Scientist: Our target is a single-stranded DNA-binding protein from Clostridiaceae. Its site mixes aromatic and aliphatic side chains with polar and charged ones, across strands and loops. How does a helical minibinder cover the oily parts without stranding a charge?

The target sequence is: MNKVTLIGRLTKDADLVDLNDPERKGVTFTLAVDKRHKNINGEREADFIPIIHFTNHYDSLIKYLLKGRLIAISGRISVYSKDQQDGTRKYYTSVVADEIKFLESRKETAI

The starting binder is: GEEEEEEEAEEALREYTKEQQRENIQNNAYAAIAALKEEGASPEEIEEVAKQFKKIMEKAFEEEEEES

Predicted structure:
Amino acid sequence: MNKVTLIGRLTKDADLVDLNDPERKGVTFTLAVDKRHKNINGEREADFIPIIHFTNHYDSLIKYLLKGRLIAISGRISVYSKDQQDGTRKYYTSVVADEIKFLESRKETAI
Amino acid sequence: GEEEEEEEAEEALREYTKEQQRENIQNNAYAAIAALKEEGASPEEIEEVAKQFKKIMEKAFEEEEEES
Repeated sequence: MNKVTLIGRLTKDADLVDLNDPERKGVTFTLAVDKRHKNINGEREADFIPIIHFTNHYDSLIKYLLKGRLIAISGRISVYSKDQQDGTRKYYTSVVADEIKFLESRKETAI
Repeated sequence: GEEEEEEEAEEALREYTKEQQRENIQNNAYAAIAALKEEGASPEEIEEVAKQFKKIMEKAFEEEEEES
């Protein structure tokens, strides 16, 4: 079982990945997810988690995946390994999102 | 209330470094490659994805070139 659920804010506007094939199109971004506890200085810290989402609806999503937007994602962890020339192995970890849900509207005010 | 919400967003984003951004773009590139390999994509298709992420990397750091 490989399941991830994250809530956080985009660090920057998302980027498109476009190979002129509906199954190989998507959006990529980094999600800032607050840590459970503040640091020793009382400051809030975040984990910066790389997200990629493959979808043929990338052109509608990109308009809303803007810096600072609060979203929820669900998906899986992807780990890729590559052998290096020195005999060691490097690991690259990302989250492949299956679903993205927008959690707030900038137009609505707080109660 | 509104000021506090803006402050939280700015605080979370202020810690994001260019080094972390580089690593995250690279991690996402390899996730795309892994997904394509599972679907049986050709080596040419995989190289095209790598080119797309190279452009994303260059875009992310174009500010440095303008200042130089």

Colleague: Every structure and binding outcome here comes from a prediction model, not from measurement. Each step is compared with the parent, the best design so far.

Scientist: Start with Y16F. The binder's loop residue Tyr16 rests against target Thr11, Thr30 and Phe48, and hydrogen-bonds to Thr30. Would you expect this mutation to help engagement?

Colleague: No, predicted engagement seems unaffected, so the parent stays. Phenylalanine keeps the packing without the hydrogen bond, suggesting the hydroxyl is dispensable.

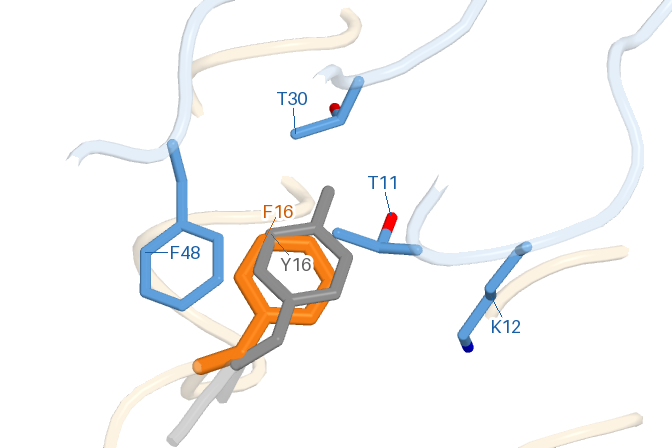
Y16F beside target Thr11, Thr30 and Phe48, with the old side chain gray, the new orange and target residues blue. In every panel, a dashed line is a polar contact in that particular model; only those that persist from model to model count as bonds in the text.

Scientist: Next, N28E+A32D, in binder helix 2. Asn28 hydrogen-bonds to target Thr28, Ser94 and the backbone of Phe29 and Ile51; Ala32 touches target Phe54. Which way does affinity shift?

Colleague: Sharply downward, the model predicts, and no reliable pose emerges. Burying carboxylates against largely nonpolar strands is probably costly, though either mutation could be responsible.

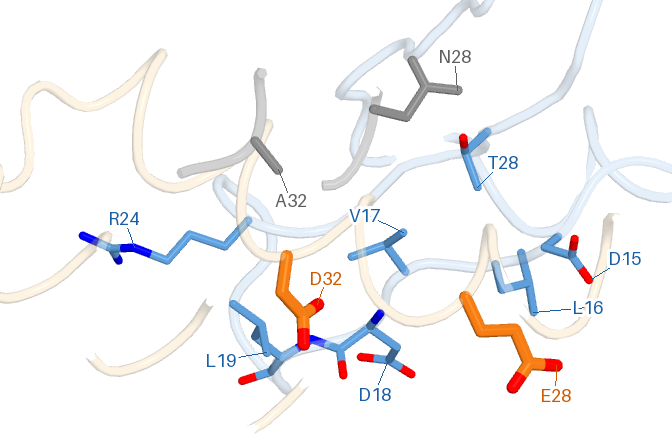
N28E+A32D laid onto the parent's pose, near target Val17, Leu19 and Thr28.

Scientist: In the same helix, Gln20 lies on target Phe48, while Ala31 grazes target Ile52, Ser78, Ser94 and Val96. Is Q20Y+A31Y an upgrade?

Colleague: No, it's a large predicted downgrade, with no trustworthy placement. Tyrosine may not fit where Ala31 sits, but its effect isn't isolated.

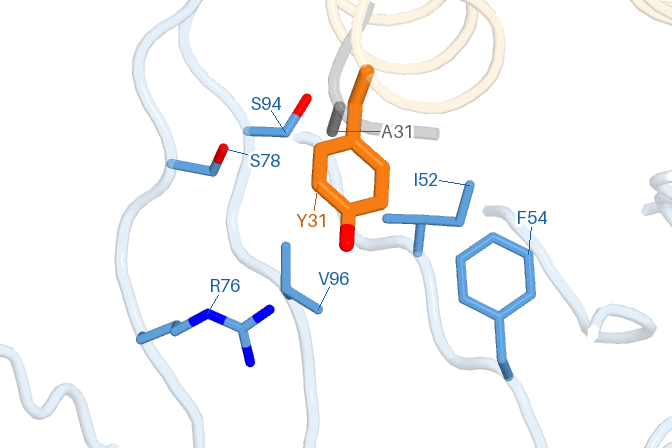
A31Y among target Ile52, Ser78, Ser94 and Val96.

Scientist: Consider A9R+N28S+A60N. Besides Asn28 with its network, this replaces Ala9 and Ala60, which just brush target Arg9 and Lys12 respectively. Would the binder lose grip?

Colleague: No, its predicted grip stays about the same. The arginine finds no lasting partner, Ser28 bonds only to target Ser94, and Asn60 bonds to target Asp15. Either the network matters less than it appears, or the changes offset each other.

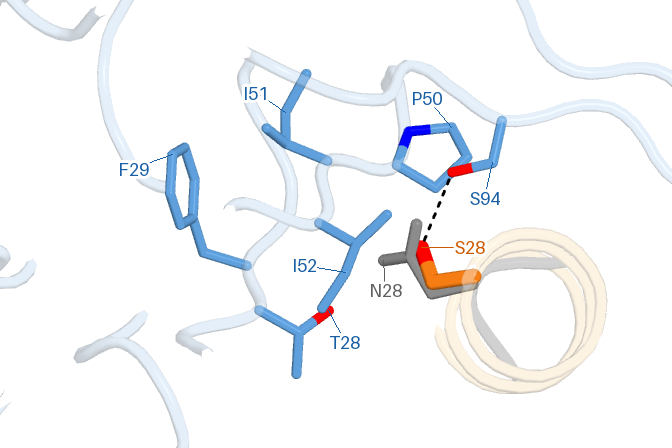
N28S near target Thr28, Ile51 and Ser94.

Scientist: Binder Glu3 has no stable contact, Glu15 in helix 1 touches target Phe48 close to Glu43, and Ile56 in helix 3 meets target Asp15. Is E3Y+E15R+I56M a poorer binder?

Colleague: No, it's predicted to be better, and becomes the parent. Arg15 hydrogen-bonds to the backbone of target Arg44, Met56 still meets Asp15, and Tyr3 remains unengaged. Relieving repulsion with target Glu43 plausibly helps, though the mutations share the credit.

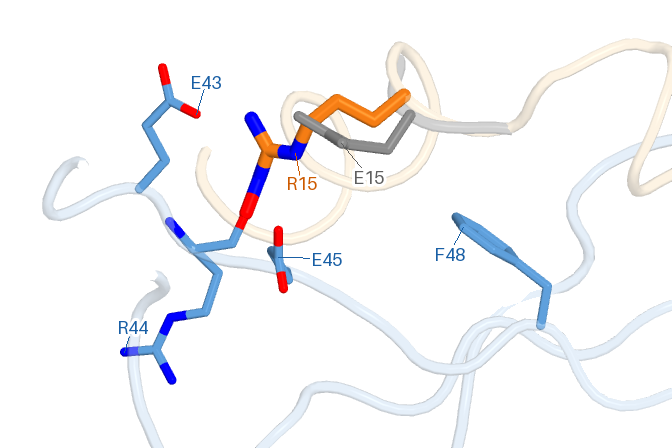
E15R beside target Glu43, Arg44 and Phe48.

Scientist: Now A32M, replacing the alanine against target Phe54. Better, worse or the same?

Colleague: Better, by prediction, and it carries forward. Met32 reaches target Val17, Gly26, Ile52 and Phe54. Its flexible, nonpolar chain apparently fills a hydrophobic hollow that alanine left open.

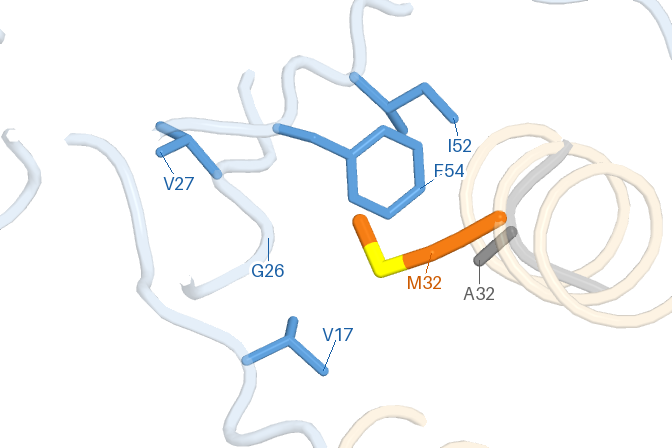
A32M among target Val17, Gly26, Ile52 and Phe54.

Scientist: Lys59, in binder helix 3, has no persistent contact in this parent. Should K59R help?

Colleague: No, modelled engagement is essentially unchanged, so lysine stays. Arg59 forms a salt bridge with target Asp15, but water may compete away most of the benefit.

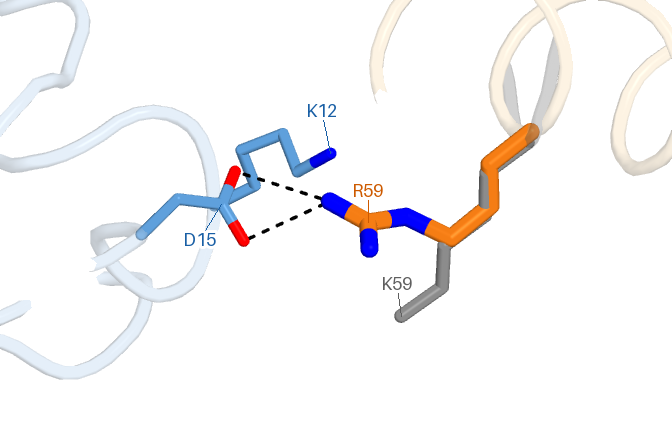
K59R near target Lys12 and Asp15.

Scientist: Take E2A+A35S+L36F. Binder Glu2 is unengaged; in helix 2, Ala35 touches target Phe54 and Leu36 touches target Leu19. Where does affinity go?

Colleague: Downward; it likely drops. Ala2 stays free, Ser35 keeps Phe54, and Phe36 adds target Arg24 and Phe54. However, binder Ala31 and Met32 lose target Ile52 and Gly26 respectively, so extra bulk may unseat the helix.

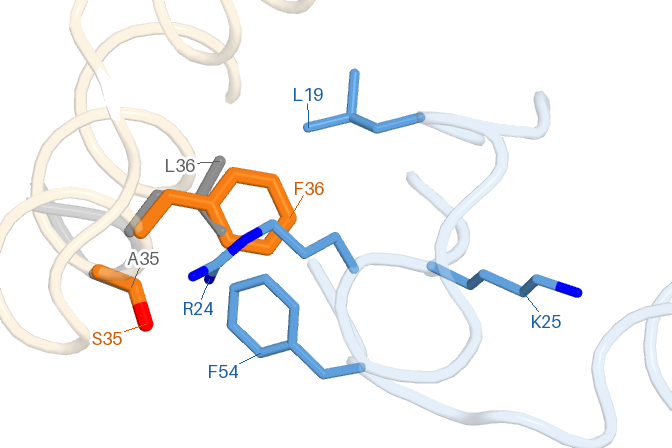
L36F and A35S near target Leu19, Arg24 and Phe54.

Scientist: In helix 3, Glu45 bonds to the backbone of target Asn20, and Met56 now covers target Asp15 and Thr28. Is E45D+M56Q an upgrade?

Colleague: No, it's a predicted sideways move, and isn't kept. Asp45 still bonds to Asn20, and Gln56 retains Asp15 but loses Thr28. These positions seem tolerant.

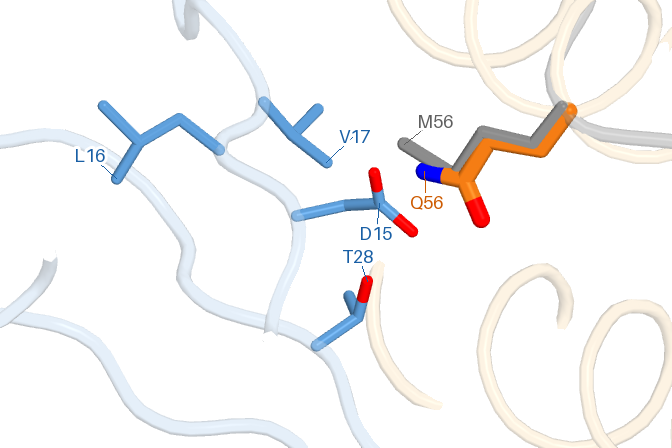
M56Q near target Asp15 and Thr28.

Scientist: What about A9F+N24D? Binder Ala9 skims target Arg9, while Asn24 touches target Pro50 and bonds to the backbone of Phe48. Would the grip loosen?

Colleague: No, it's expected to tighten, making this the parent. Phe9 lies against target Arg9, Ala32 and Gly68, while Asp24 hydrogen-bonds to target Thr30 and keeps Pro50. The ring buries new surface and the carboxylate suits a hydroxyl partner; either could explain the gain.

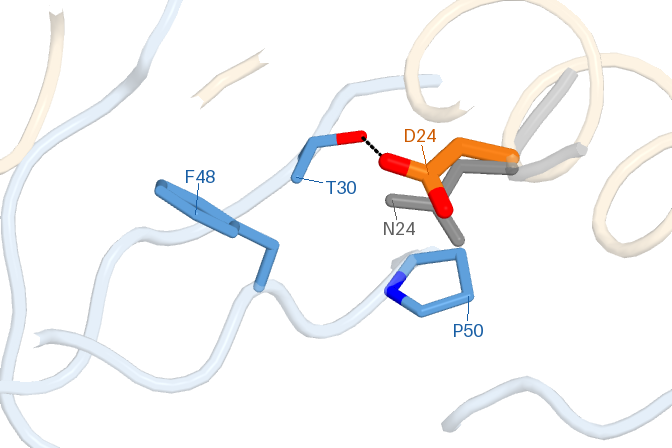
N24D beside target Thr30, Phe48 and Pro50.

Scientist: Then N27A+E45S+K59R. Binder Asn27 contacts target Pro50, Tyr92 and Thr93, bonding to the last one's backbone. Glu45 holds target Asn20, and Lys59 is free. A poorer binder?

Colleague: No, an equivalent one in the model, so the parent stands. Ala27 loses Thr93 but keeps Pro50, Tyr92 and a backbone bond to target Ser94. Ser45 hardly touches the target, and Arg59 pairs with target Asp15. Small losses and gains may cancel.

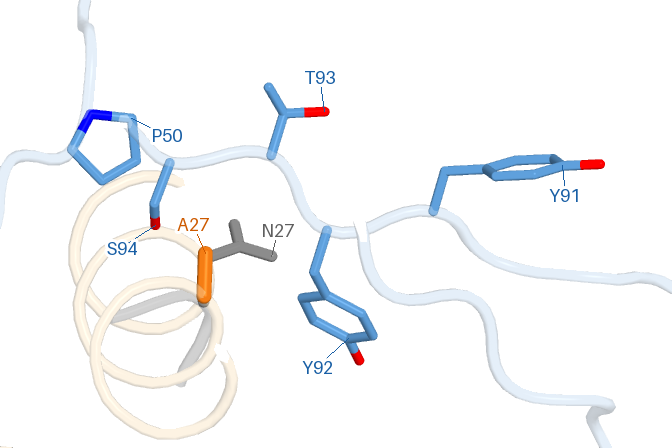
N27A near target Pro50, Tyr92, Thr93 and Ser94.

Scientist: Y16I replaces the tyrosine on target Thr11, Thr30 and Phe48. How does it compare with the parent?

Colleague: Worse, computationally. Ile16 keeps Thr11 and Phe48 but loses Thr30 entirely. Since phenylalanine was tolerated, the ring's broad, flat face is probably what counts.

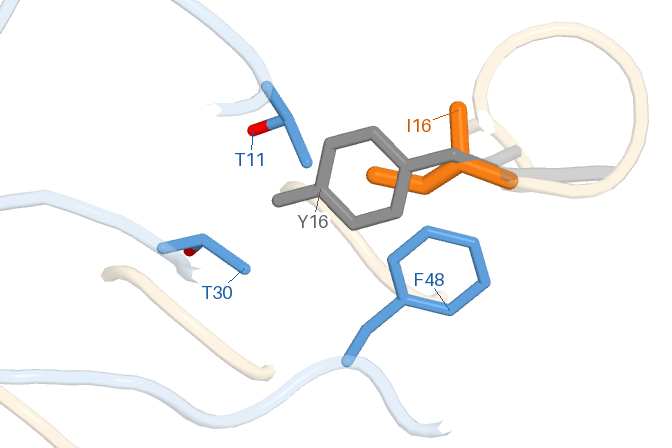
Y16I beside target Thr11, Thr30 and Phe48.

Scientist: In the binder's opening loop, Glu2 sits near target Glu108 and Glu4 has no firm contact; Glu45 still holds target Asn20. Would E2S+E4L+E45S help?

Colleague: Yes, it should help, according to the model, and becomes the parent. Leu4 nestles against target Asp34 and Arg44, its backbone bonding to Arg9, and binder Tyr3 settles onto target Ile7 and Leu70. Both serines make only glancing contact. Shedding negative charge and adding a nonpolar side chain probably lets the loop dock.

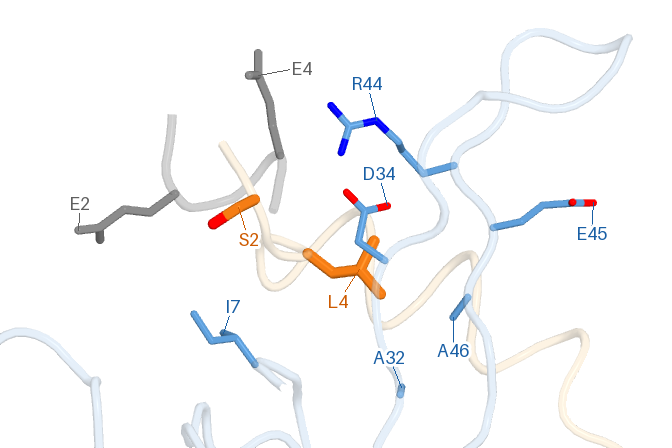
E4L and E2S near target Ile7, Asp34 and Arg44, with the old binder laid onto the new pose.

Scientist: Glu48, in binder helix 3, has no regular partner. Which direction does E48N move affinity?

Colleague: Neither; it's likely unchanged, and we keep glutamate. Asn48 bonds to target Asn20 and the backbone of Asp18, perhaps merely replacing bonds to water.

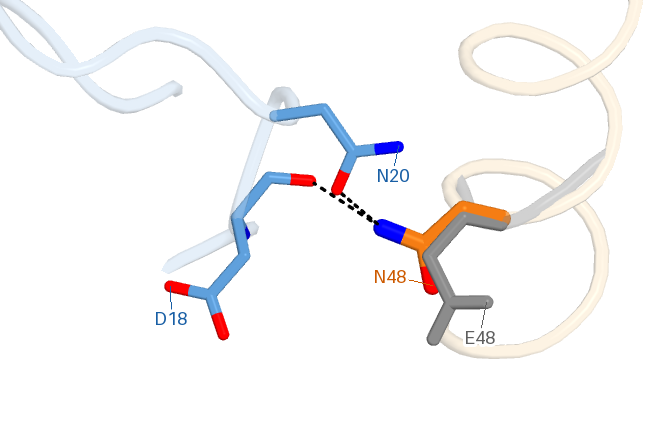
E48N beside target Asp18 and Asn20.

Scientist: Next is L13N+N28A+K59R. Leu13 in helix 1 touches target Thr11, Asn28 has its network around target Thr28 and Ser94, and Lys59 is free. An upgrade?

Colleague: No, the prediction is level, and nothing carries forward. Asn13 adds a bond to Thr11's backbone, Arg59 grazes target Asp15, and Ala28 retains only a backbone bond to Ser94. As with serine, a small residue seems acceptable at 28.

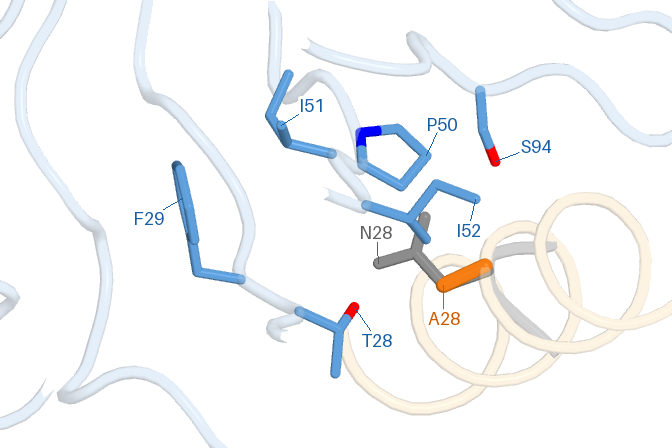
N28A near target Thr28, Ile51 and Ser94.

Scientist: And N28L+M32A+S45E? Binder Asn28 has that network, Met32 fills the hollow by target Ile52 and Phe54, and Ser45 skims target Leu19 and Asn20. Would it lose grip?

Colleague: Yes, its modelled grip loosens. Leu28 contacts target Thr28, Pro50, Ile51 and Ile52 without hydrogen bonds, Glu45 touches Asn20, and Ala32 scarcely reaches Ile52 and Phe54. Undoing the helpful A32M is a likely cause, though leucine may contribute.

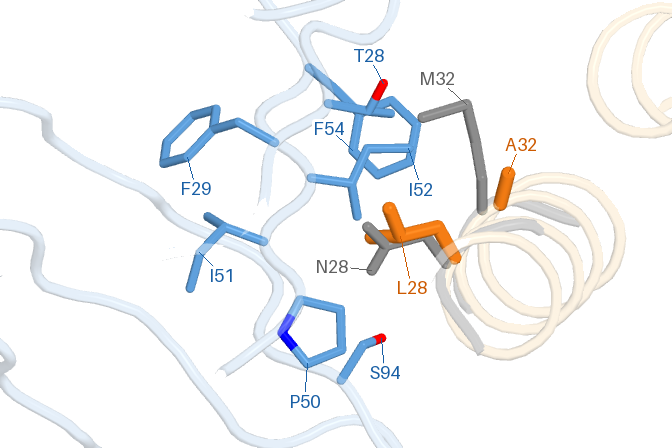
N28L and M32A near target Thr28, Ile52 and Phe54.

Scientist: Binder Leu4 contacts target Arg9, Asp34 and Arg44, Glu6 is near target Glu104, and Leu13 touches target Thr11. Is L4N+E6D+L13W a poorer binder?

Colleague: Yes, it's predicted to be poorer. Trp13 keeps Thr11 and bonds to its backbone, but Asn4 and Asp6 find no partners, and binder Tyr3 leaves target Ile7 and Leu70. Losing the leucine may release the loop.

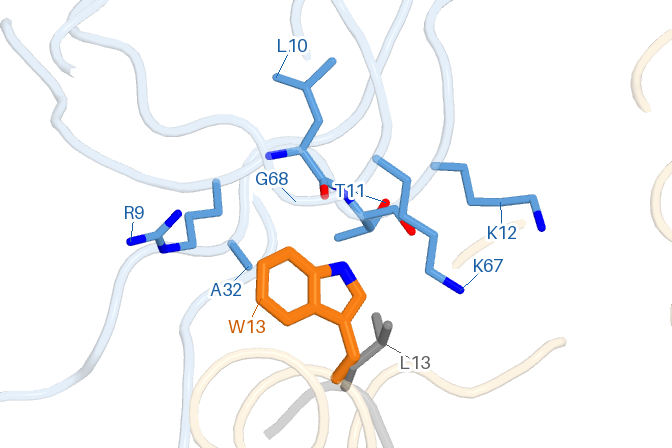
L13W near target Leu10, Thr11 and Lys12.

Scientist: M32S changes only the methionine against target Val17, Gly26, Ile52 and Phe54. Better, worse or the same?

Colleague: Worse, in the prediction. Ser32 retains only Phe54, and binder Asn27 and Asn28 lose their backbone bonds to target Ser94. Filling the hollow apparently also steadies the helix.

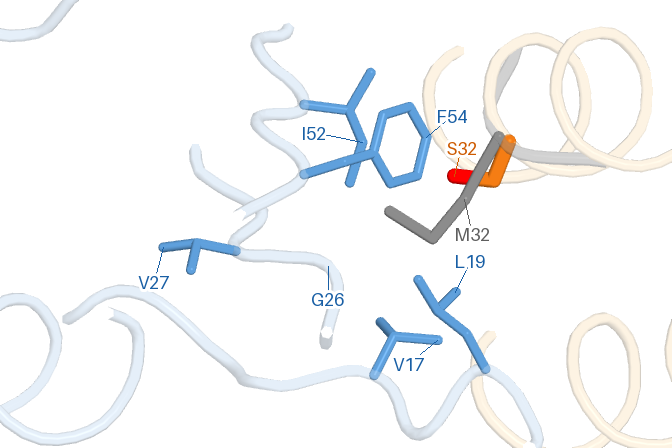
M32S among target Val17, Gly26, Ile52 and Phe54.

Scientist: Take L4Y+E5D+M32E. Binder Leu4 rests on target Asp34 and Arg44, Glu5 brushes target Arg9, and Met32 occupies its hollow. Would you expect this to help?

Colleague: No, it should hinder predicted engagement severely. Tyr4 loses Arg44, Asp5 still brushes Arg9, and Glu32 lies against target Leu19, Ile52 and Phe54. A charge in those oily surroundings is the main suspect, echoing A32D, though neither acid was tried alone.

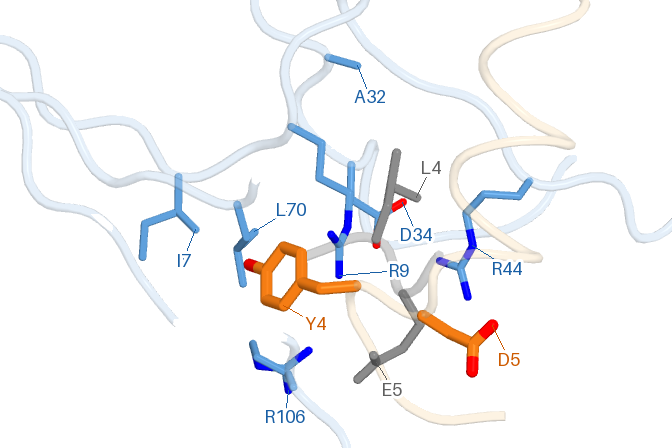
L4Y and E5D near target Arg9, Asp34 and Arg44.

Scientist: Which design comes out best overall?

Colleague: The parent formed by E2S+E4L+E45S, which also carries E3Y+E15R+I56M, A32M and A9F+N24D. It is predicted to bind far better than the start, with a confidently modelled interface.

Its sequence is: GSYLEEEEFEEALRRYTKEQQREDIQNNAYAMIAALKEEGASPESIEEVAKQFKKMMEKAFEEEEEES

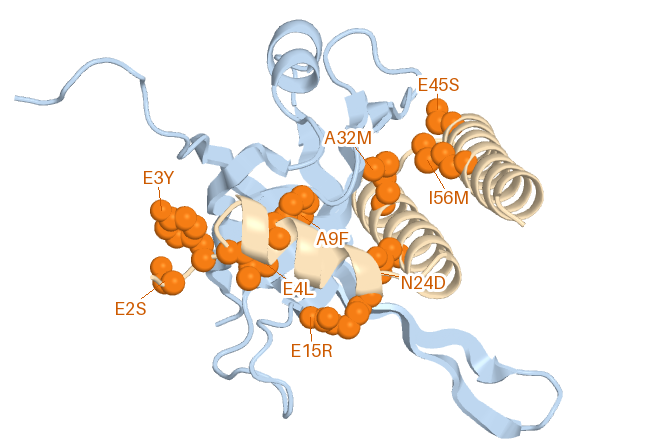
The final complex, with the target pale blue, the binder pale orange and side chains differing from the start as orange spheres.

Scientist: So what does this target want from a binder?

Colleague: The predictions most clearly favor a long nonpolar residue at binder position 32, against target Val17, Ile52 and Phe54, and an aromatic ring at 16, over target Thr30 and Phe48. From combined mutations, they also favor Tyr3, Leu4 and Phe9 for packing, Arg15 opposite target Glu43, and Asp24 beside target Thr30. Position 28 accepts asparagine or something smaller, and extra polar contacts from 48 or 59 add little. They disfavor shrinking 32 and, less certainly, acids at 28 or 32, bulky rings at 31 or 36, and a small polar residue at 4.